Side-chain requirements at a nanobody interface with a PPM-type phosphatase domain

The starting design was a 119-residue nanobody set against a PPM-type phosphatase domain-containing protein from unclassified Candidatus Epulonipiscium. All structures and outcomes described here were computed, and remain plausible predictions unverified by measurement.

Target sequence: MILVSYGKVDIGLIRKTNQDNIFICDTNIGALSNLYIVADGMGGLANGDRASQTAISEFVKYIKDLEDVVLTTPEQIINFLRRGVNHTNYILYKKSKELFGIDGMGTTFTAATIIGNYIYISHVGDSRAYAINKRHIIQLTIDHSLVQEMYQNGLIALDEMSTHPMGHMITRAIGTSEITKIDNFMYELVDVDYILLCSDGVTRMLTDDELFTIITKFQNNTLEKLVDNIIYNANLNGGHDNIALIMLANLEVN

Starting design: QVQLVESGGGVVQPGRSLRLSCAASGFTSTSTFIGWYRQAPGKQRELVAYINIELGEIRYADSVKGRFTISRDNSKNTMYLQMNSLKPEDTAVYYCARDTRSPRPYLYWGQGTQVTVSS

In silico complex, binder last:
């Protein structure tokens, strides 16, 4: 699989600071073939941008420091990512406790690597990963959000989730607790043209159908133009939050 | 420093009642969400009841509707869960949860209180 990627962060129209960060590496990094990260920082003042930046730096350091790890099975890859996110969470938690106390800082954290024909995702928060082809857009992650829990436990209907007044409230982040539960996903990439990683600055402004329409409309354009149009439409629909996204494409399909 | 402390758990027979309390301290801002979660051994944590403070909305999980009542006393900064007609499947550690205002709201949980329903 030959990958090309493009990612961008945008402050949006309403917020005064940008607390979202991304990381992109299309080539080998430590024992991984590639690495892609979206982090949506939380905290008062500028603490959120420090949280997302620190989380990315510490996780990347973990990956590079363990370059000799054996990653020949899906279980080994998943465990390696999960341990990296656990390590990152602990470091961020200790820094947050030392500097800011319990009101301090945290971040969502969604890390992906593509090895062979599989995507491996380690995920905390409500940033998202999607797989897209010519017919469908499918969310690969499950939001760690209050509305997701309300729906799963029968407190609200599925169609109430996207318009719910507490739709921005998350239930898990890294850095806010000494231990957090980390979701890990593995998917085979069959009939997938694009992978999208994004913060909720995209998904709060654009429905999955709107995202799908933009992506299919611009699929013969550069990834930069496609990403710029997603950001443009998110801002056109309100730009209420910081925007971060990474788009991946498989060159062998094109 | 923000703290949530649950109390009122215990061992009871099926059909009986318990009232859980959650005392909050150290919060400097008004919450939007207050709620009760539970986690049975070997199961995922589940949300059982909440109050949306801004809208005055109260919702319950299907498994507890008609048996549990969530309430609060703002003067004491305390929330309650009245649990009636308790069943063995209600056995769990019960946590209260509450957000703090921030650029991005996040939930905090207490340490939990054990409820055991057995004959």
């Amino acid at each position: 699989m030959i990958l090309v990627s493009y990612g961008k962060v945008d402050i949006g129209l309403i917020r005064k600071t940008n607390q979202d960060n991304i990381f992109i590496c299309d080539t080998n990094i430590g024992a991984l073939s590639n690495l892609y990260i979206v982090a949506d920082g939380m905290g008062g003042l500028a603490n959120g941008d420090r949280a997302s930046q620190t989380a990315i730096s510490e996780f990347v350091k973990y990956i590079k420091d363990l370059e000799d790890v054996v990653l020949t099975t899906p279980e080994q890859i998943i465990n390696f990512l999960r341990r990296g996110v656990n390590h990152t969470n602990y470091i961020l938690y200790k820094k947050s406790k030392e500097l800011f106390g319990i009101d301090g800082m945290g971040t969502t954290f969604t890390a992906a690597t593509i090895i062979g024909n599989y995507i491996y995702i380690s995920h905390v928060g409500d940033s998202r990963a999607y797989a897209i082809n010519k017919r469908h857009i499918i969310q690969l992650t499950i939001d760690h959000s209050l509305v997701q829990e309300m729906y799963q436990n029968g407190l609200i209907a599925l169609d109430e989730m996207s318009t719910h007044p507490m739709g921005h409230m998350i239930t898990r982040a890294i850095g806010t607790s000494e231990i957090t539960k980390i979701d890990n996903f593995m998917y085979e990439l069959v009939d997938v043209d694009y992978i999208l990683l994004c913060s909720d600055g995209v998904t709060r402004m654009l429905t999955d159908d709107e995202l799908f329409t933009i992506i299919t409309k611009f699929q013969n354009n550069t990834l930069e133009k496609l990403v710029d149009n997603i950001i443009y439409n998110a801002n056109l629909n309100g730009g209420h939050d910081n925007i971060a996204l990474i788009m991946l494409a498989n060159l062998e399909v094109n | 420093q923000v703290q949530l402390v649950e109390s009122g758990g215990g061992v009871v027979q099926p059909g009986r009642s318990l009232r859980l309390s959650c005392a909050a301290s150290g919060f400097t801002s008004t919450s939007t969400f207050i709620g009760w979660y539970r986690q049975a051994p070997g199961k995922q944590r589940e949300l059982v009841a909440y109050i949306n403070i801004e809208l005055g909305e109260i919702r319950y999980a299907d498994s507890v509707k008609g048996r549990f009542t969530i309430s609060r006393d703002n003067s004491k900064n305390t929330m309650y869960l009245q649990m009636n007609s308790l069943k063995p499947e209600d056995t769990a550690v019960y946590y209260c949860a509450r957000d703090t205002r921030s650029p991005r709201p996040y939930l905090y949980w207490g340490q939990g209180t054990q409820v055991t329903v057995s004959s």

Residues were numbered sequentially along each chain. The binder's CDR1, CDR2 and adjoining framework lay against a hydrophobic patch formed by target Leu146, Met150, Leu155, Met166 and Met169, beside which binder Arg59 paired with target Glu160. CDR3 extended toward target Met42, placing binder Arg104 among the target's acidic Asp40, Asp126 and Asp200. Each variant was made by editing the binder that was then the running best.

The first variant, Phe33Ile+Pro105Ile, replaced a CDR1 ring lying against target Leu146, Met150, Met166 and Met169, and a CDR3 proline touching Met169. The predicted hold tightened, and both edits were kept. Ile33 retained only Met166 and Met169, Ile105 still met Met169, and binder Glu57 gained a hydrogen bond to target His164. Branched aliphatic side chains may have suited these pliable methionines, although neither edit was isolated here.

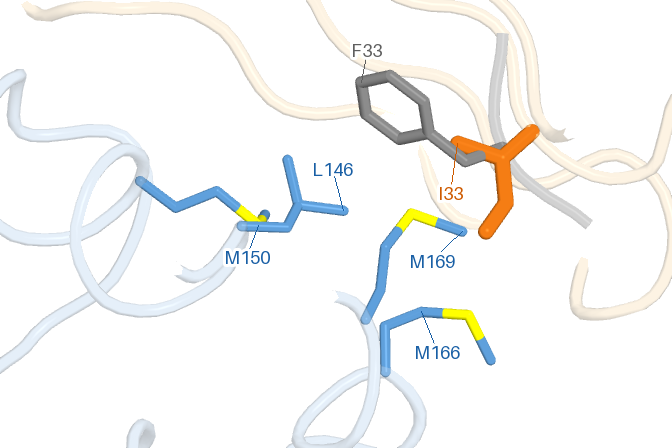
Phe33Ile beside target Leu146, Met150, Met166 and Met169, with the old side chain gray, the new orange and target residues blue. Only one of the repeated predictions is pictured each time, with dashes for its possible hydrogen bonds; the text counts only contacts that most of the models share.

Ser102Glu+Tyr106Phe+Leu107His altered CDR3, where the serine had no steady partner, the tyrosine touched target Met42 and Ile170, and the leucine touched Met169. Computationally, this variant bound more favorably and became the running best. Glu102 grazed target Gly43 and Gly44, Phe106 met Leu146 and Met169, and His107 hydrogen-bonded to the Thr176 backbone. Together the edits perhaps matched polar and apolar surfaces better.

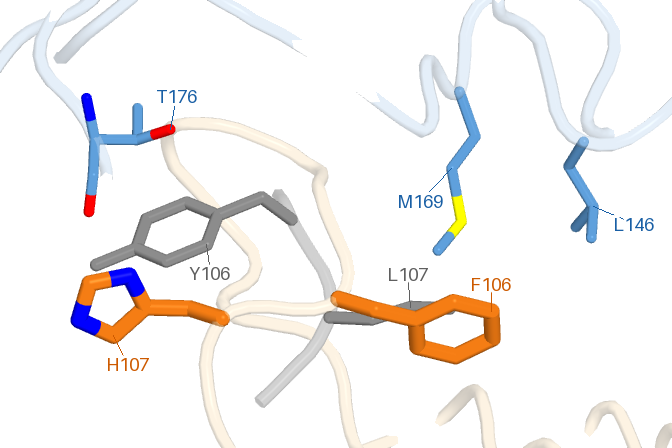
Tyr106Phe+Leu107His near target Leu146, Met169 and Thr176, with the old binder superposed on the new pose.

Arg59Gln replaced a CDR2 arginine that lay against target Met150 and Leu155, bonded to the Leu155 backbone and paired with Glu160. Modelled engagement fell sharply, and the edit was discarded. Glutamine preserved the packing but neither polar interaction, suggesting that arginine's charge and reach mattered.

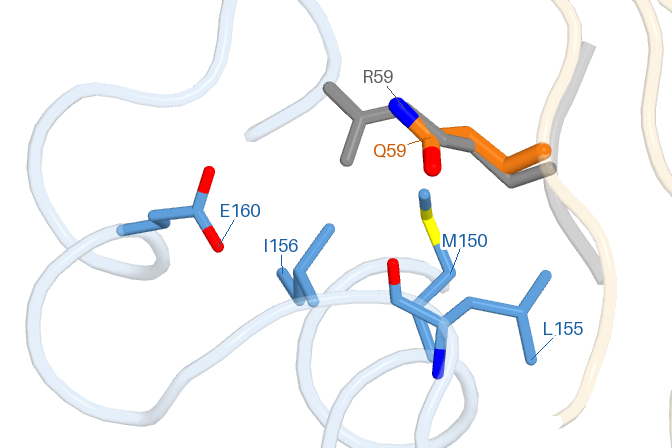
Arg59Gln with target Met150, Leu155, Ile156 and Glu160.

Tyr50Ser+Arg104Asp changed a CDR2 ring resting on target Leu146 and Met150, and the CDR3 arginine, then against Met169. The predicted hold was far looser than that of the running best. No reliable pose emerged, so lost hydrophobic cover and repulsion from the target's aspartates remained conjectures.

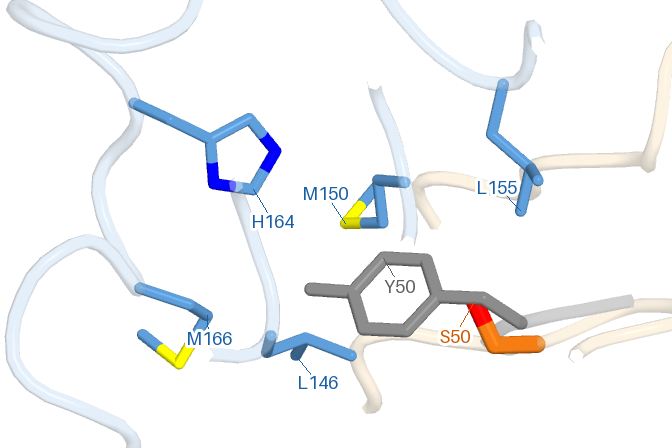
Tyr50Ser superposed on the earlier pose, near target Leu146, Met150 and His164.

Pro103Leu exchanged a CDR3 proline that touched only target Met42. The resulting binder was computed to bind more favorably and became the running best. Leucine reached target Gly104 and Met105 as well as Met42, while binder Glu102 gained a backbone hydrogen bond with target Gly43. A longer apolar side chain and a freer backbone probably helped the loop settle.

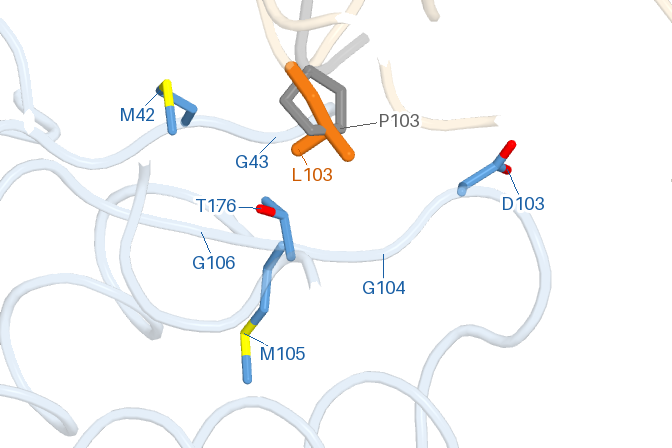
Pro103Leu with target Met42, Gly43, Gly104 and Met105.

Glu57Asp+Leu103Val+Ile105Ala shortened residues that respectively bonded to target His164, covered Met42, Gly104 and Met105, and now lay along Ile170, Thr171 and Arg172. Predicted engagement dropped far below the running best. Asp57 only brushed His164, Val103 lost Met105, and Ala105 kept just Ile170, consistent with a shared loss of reach.

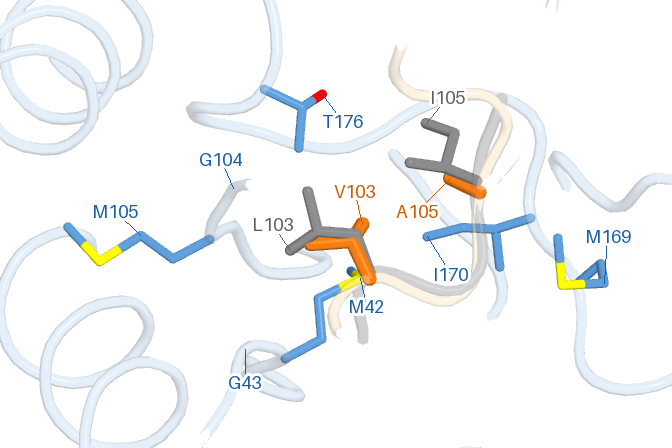
Leu103Val+Ile105Ala with target Met42, Gly104, Met105 and Ile170.

Arg104Ala truncated a residue that, in the running best, formed salt bridges with target Asp40, Asp126 and Asp200, bonded to the His168 and Ile170 backbones, and lay against Met42 and His168 through Ile170. The modelled hold loosened, and arginine was retained. Alanine kept only the backbone bond to Ile170, presumably leaving the acidic cluster without a countercharge from the binder.

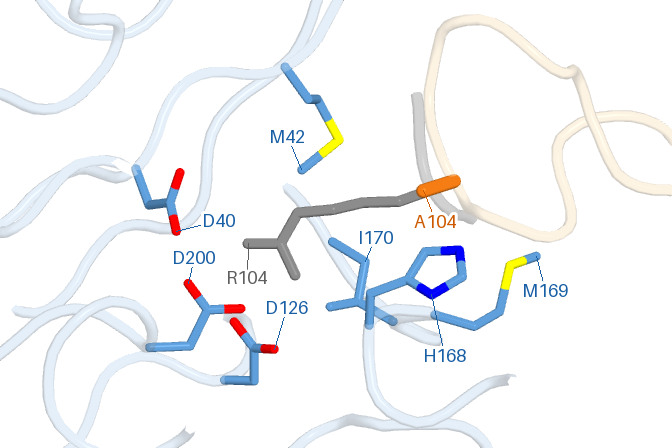
Arg104Ala with target Asp40, Asp126, Ile170 and Asp200.

Glu57Thr+Arg59Asn+His107Tyr replaced the binder's polar partners for target His164, for Glu160 and Leu155, and for Thr176. In the computation, this variant bound far less favorably than the running best. It could not be placed reliably, so contacts offered no explanation, although the earlier glutamine result made the loss of Arg59 a plausible contributor.

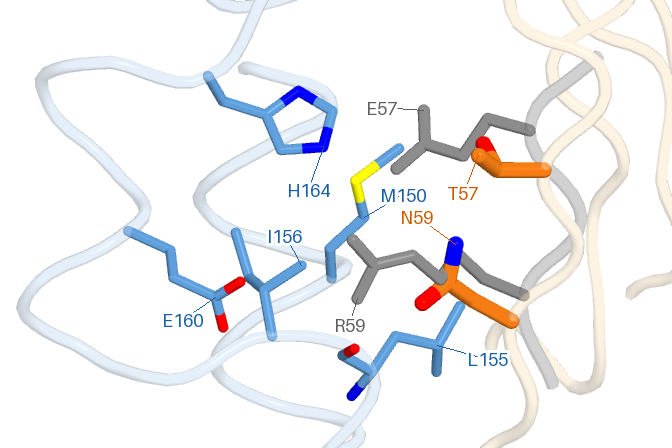
Glu57Thr+Arg59Asn with target Met150, Leu155, Glu160 and His164.

Ile105Pro restored the original proline where isoleucine lay along target Ile170, Thr171 and Arg172. Predicted engagement was greatly reduced, and isoleucine stayed. No dependable pose was found. Since the starting design had accommodated proline, the remodelled CDR3 may have come to rely on isoleucine's packing or its less constrained backbone.

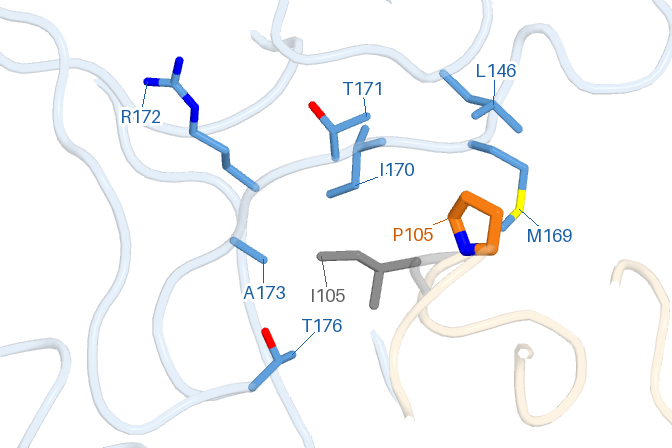
Ile105Pro superposed on the earlier pose, near target Ile170, Thr171 and Arg172.

Leu103Asn put an amide of similar size where leucine covered target Met42, Gly104 and Met105. The expected hold was looser, so leucine remained. Asparagine merely grazed target Gly43 and Met169, suggesting that this methionine-lined site needed hydrophobicity as well as bulk.

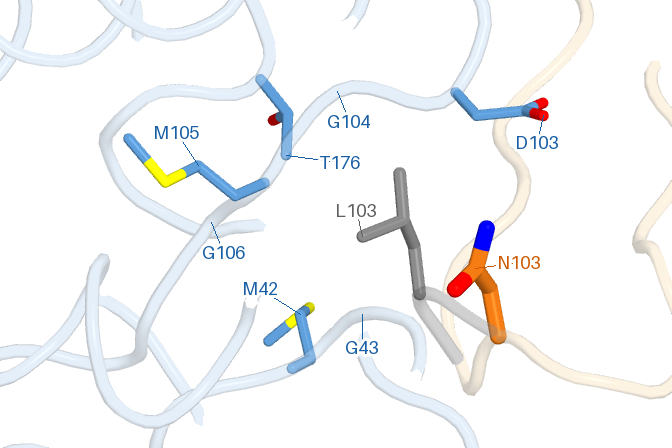
Leu103Asn with target Met42, Gly43, Gly104 and Met105.

Leu103Gln+Arg104Asn+Tyr108Trp altered that same leucine, the arginine at the acidic cluster, and a CDR3 tyrosine bonded to the backbone of target Ile102. Computed binding compared unfavorably with the running best. Gln103 bonded to the target's Gly104 backbone, but Asn104 formed no salt bridges and Trp108 found no steady partner. The new bond apparently could not offset the combined losses.

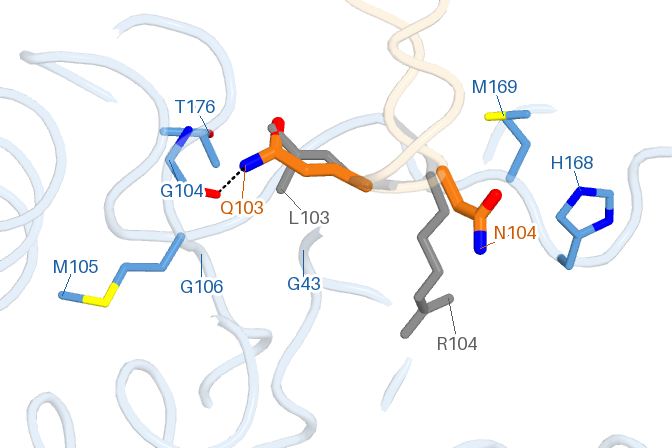
Leu103Gln+Arg104Asn with target Gly104, Met105, His168 and Met169.

Ile33Lys+Leu103Tyr changed residues lying on target Met166 and Met169, and on Met42, Gly104 and Met105. Modelled engagement declined, and neither edit was kept. Lys33 retained only Met166, while Tyr103 traded its methionine contacts for backbone hydrogen bonds to target Asp103 and Gly104. Reduced methionine packing at either site could have been responsible.

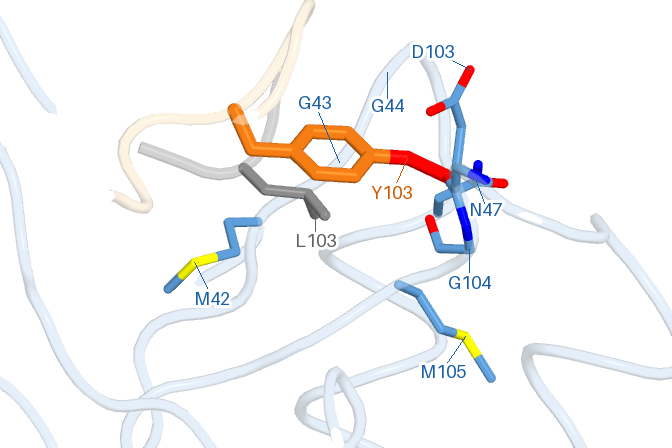
Leu103Tyr with target Met42, Gly43, Asp103, Gly104 and Met105.

Arg104Trp substituted an indole for the side chain paired with target Asp40, Asp126 and Asp200. The hold was predicted to be looser than that of the running best. Like alanine, tryptophan kept only the backbone bond to target Ile170, implying that bulk could not replace positive charge.

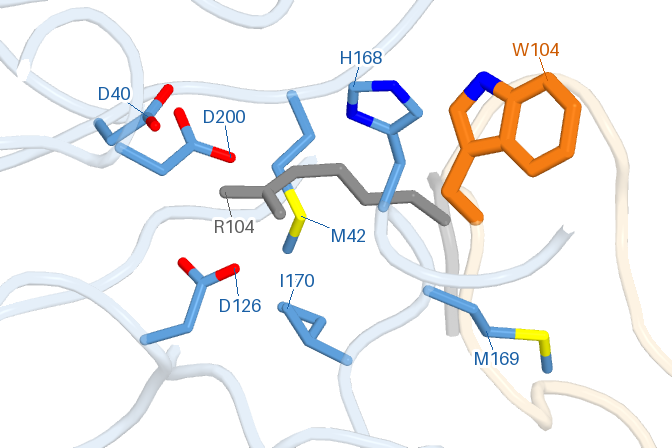
Arg104Trp with target Asp40, Asp126, Ile170 and Asp200.

Thr100Tyr+Leu103Gly+His107Leu replaced a CDR3 threonine without steady contacts, the leucine on target Met42 and Met105, and the histidine bonded to Thr176. Computationally, it bound less favorably and was set aside. Neither Tyr100 nor Leu107 engaged steadily, and Gly103 only skimmed target His168 and Met169. Lost packing and the missing hydrogen bond were both plausible causes.

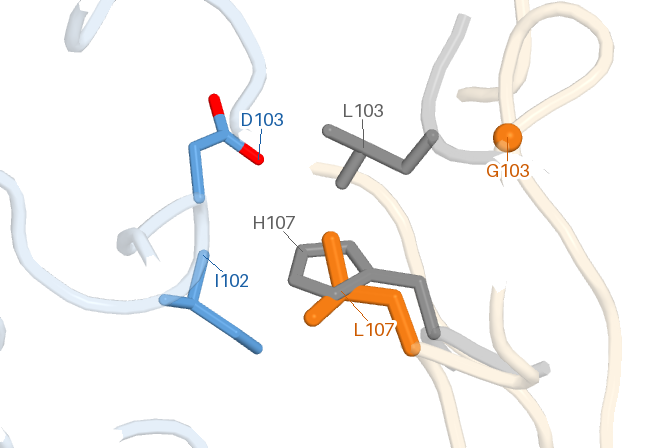
Leu103Gly+His107Leu near target Ile102 and Asp103, with the old binder superposed on the new pose.

Asn52Pro+Glu57Asp edited CDR2, where asparagine brushed target Met166 and glutamate bonded to His164. Predicted engagement was much reduced, leaving the running best unchanged. Neither new residue maintained contact. Proline may have distorted the loop, or aspartate may have been too short, as the earlier Asp57 variant also suggested.

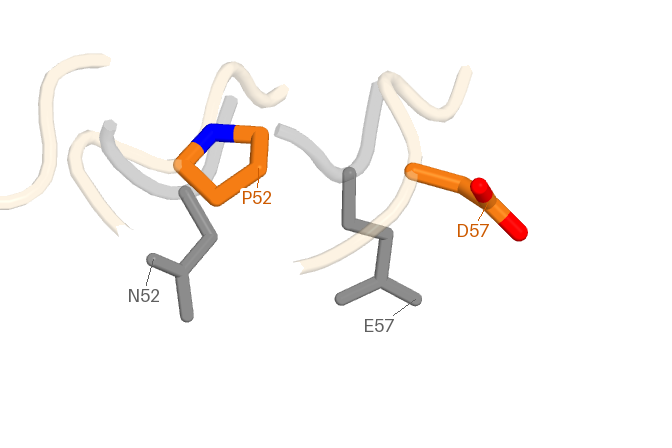
Asn52Pro+Glu57Asp, with the old binder superposed on the new pose and no target residue near enough to draw.

Tyr50Met+Arg104Leu+Ile105Met replaced the ring on target Leu146, Met150 and His164, the arginine among the aspartates, and the isoleucine along Ile170 through Arg172. The modelled hold loosened greatly, and the edits were dropped. Met50 stayed on the hydrophobic patch, but Leu104 took over the isoleucine's former partners, while binder Met105 assumed the backbone bond to target Ile170. CDR3 seemed to have slipped in register, perhaps for want of its charged anchor.

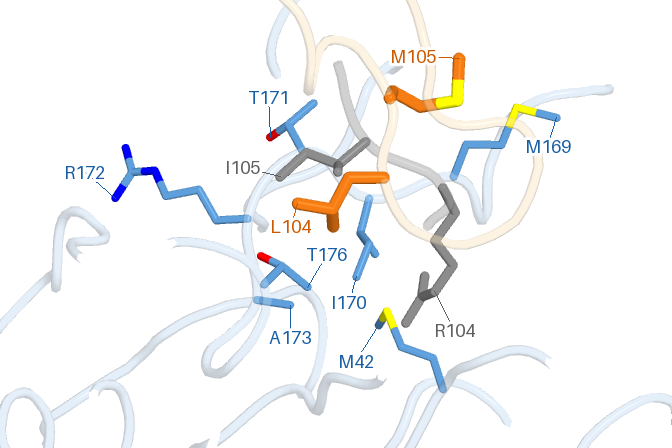
Arg104Leu+Ile105Met near target Met169, Ile170, Thr171 and Arg172, with the old binder superposed on the new pose.

Tyr50Ile+Glu57Ser+Leu103Phe changed the same CDR2 ring, the glutamate bonded to target His164, and the leucine on Met42, Gly104 and Met105. Computed binding was less favorable than for the running best. Ile50 and Phe103 both packed broadly, but Ser57 lost His164 and binder Glu102 lost its backbone bond to target Gly43. Wider apolar contact apparently did not compensate.

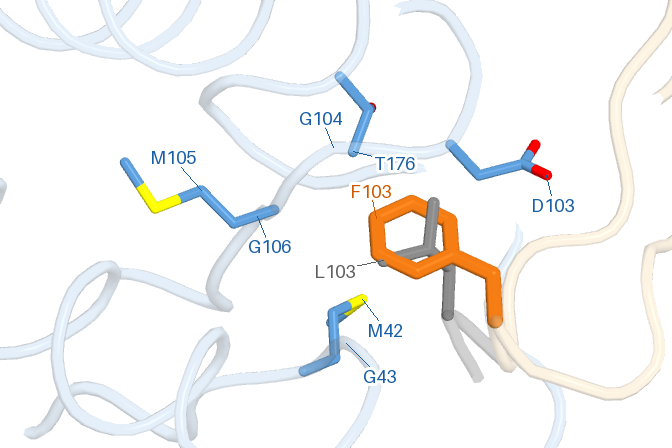
Leu103Phe with target Met42, Gly43, Gly104, Met105 and Thr176.

The best design overall carried Phe33Ile+Ser102Glu+Pro103Leu+Pro105Ile+Tyr106Phe+Leu107His. It was predicted to bind far better than the starting design, with a confidently modelled interface.

Final design: QVQLVESGGGVVQPGRSLRLSCAASGFTSTSTIIGWYRQAPGKQRELVAYINIELGEIRYADSVKGRFTISRDNSKNTMYLQMNSLKPEDTAVYYCARDTRELRIFHYWGQGTQVTVSS

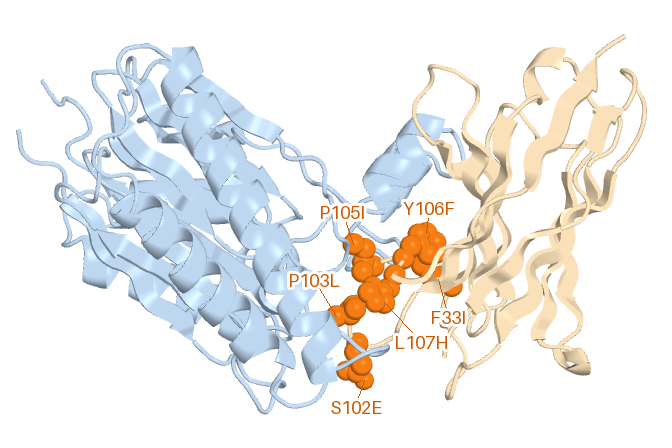
The final complex, with the target pale blue, the binder pale orange and side chains differing from the start as orange spheres.

The predictions favored a binder combining positive anchors with aliphatic packing. Single edits supported Arg59 opposite target Glu160 and the Leu155 backbone, Arg104 among target Asp40, Asp126 and Asp200, Leu103 against target Met42 and Met105, and Ile105 along target Ile170 through Arg172. Less certainly, because they changed only alongside other residues, the predictions favored Ile33 and Tyr50 on the hydrophobic patch, Glu57 reaching target His164, and His107 bonding to target Thr176. They argued against removing either arginine's charge, placing proline at binder position 103 or 105, and exchanging Leu103 for a polar side chain. Aromatic rings at binder position 103, tried only in combination, brought no predicted advantage over leucine.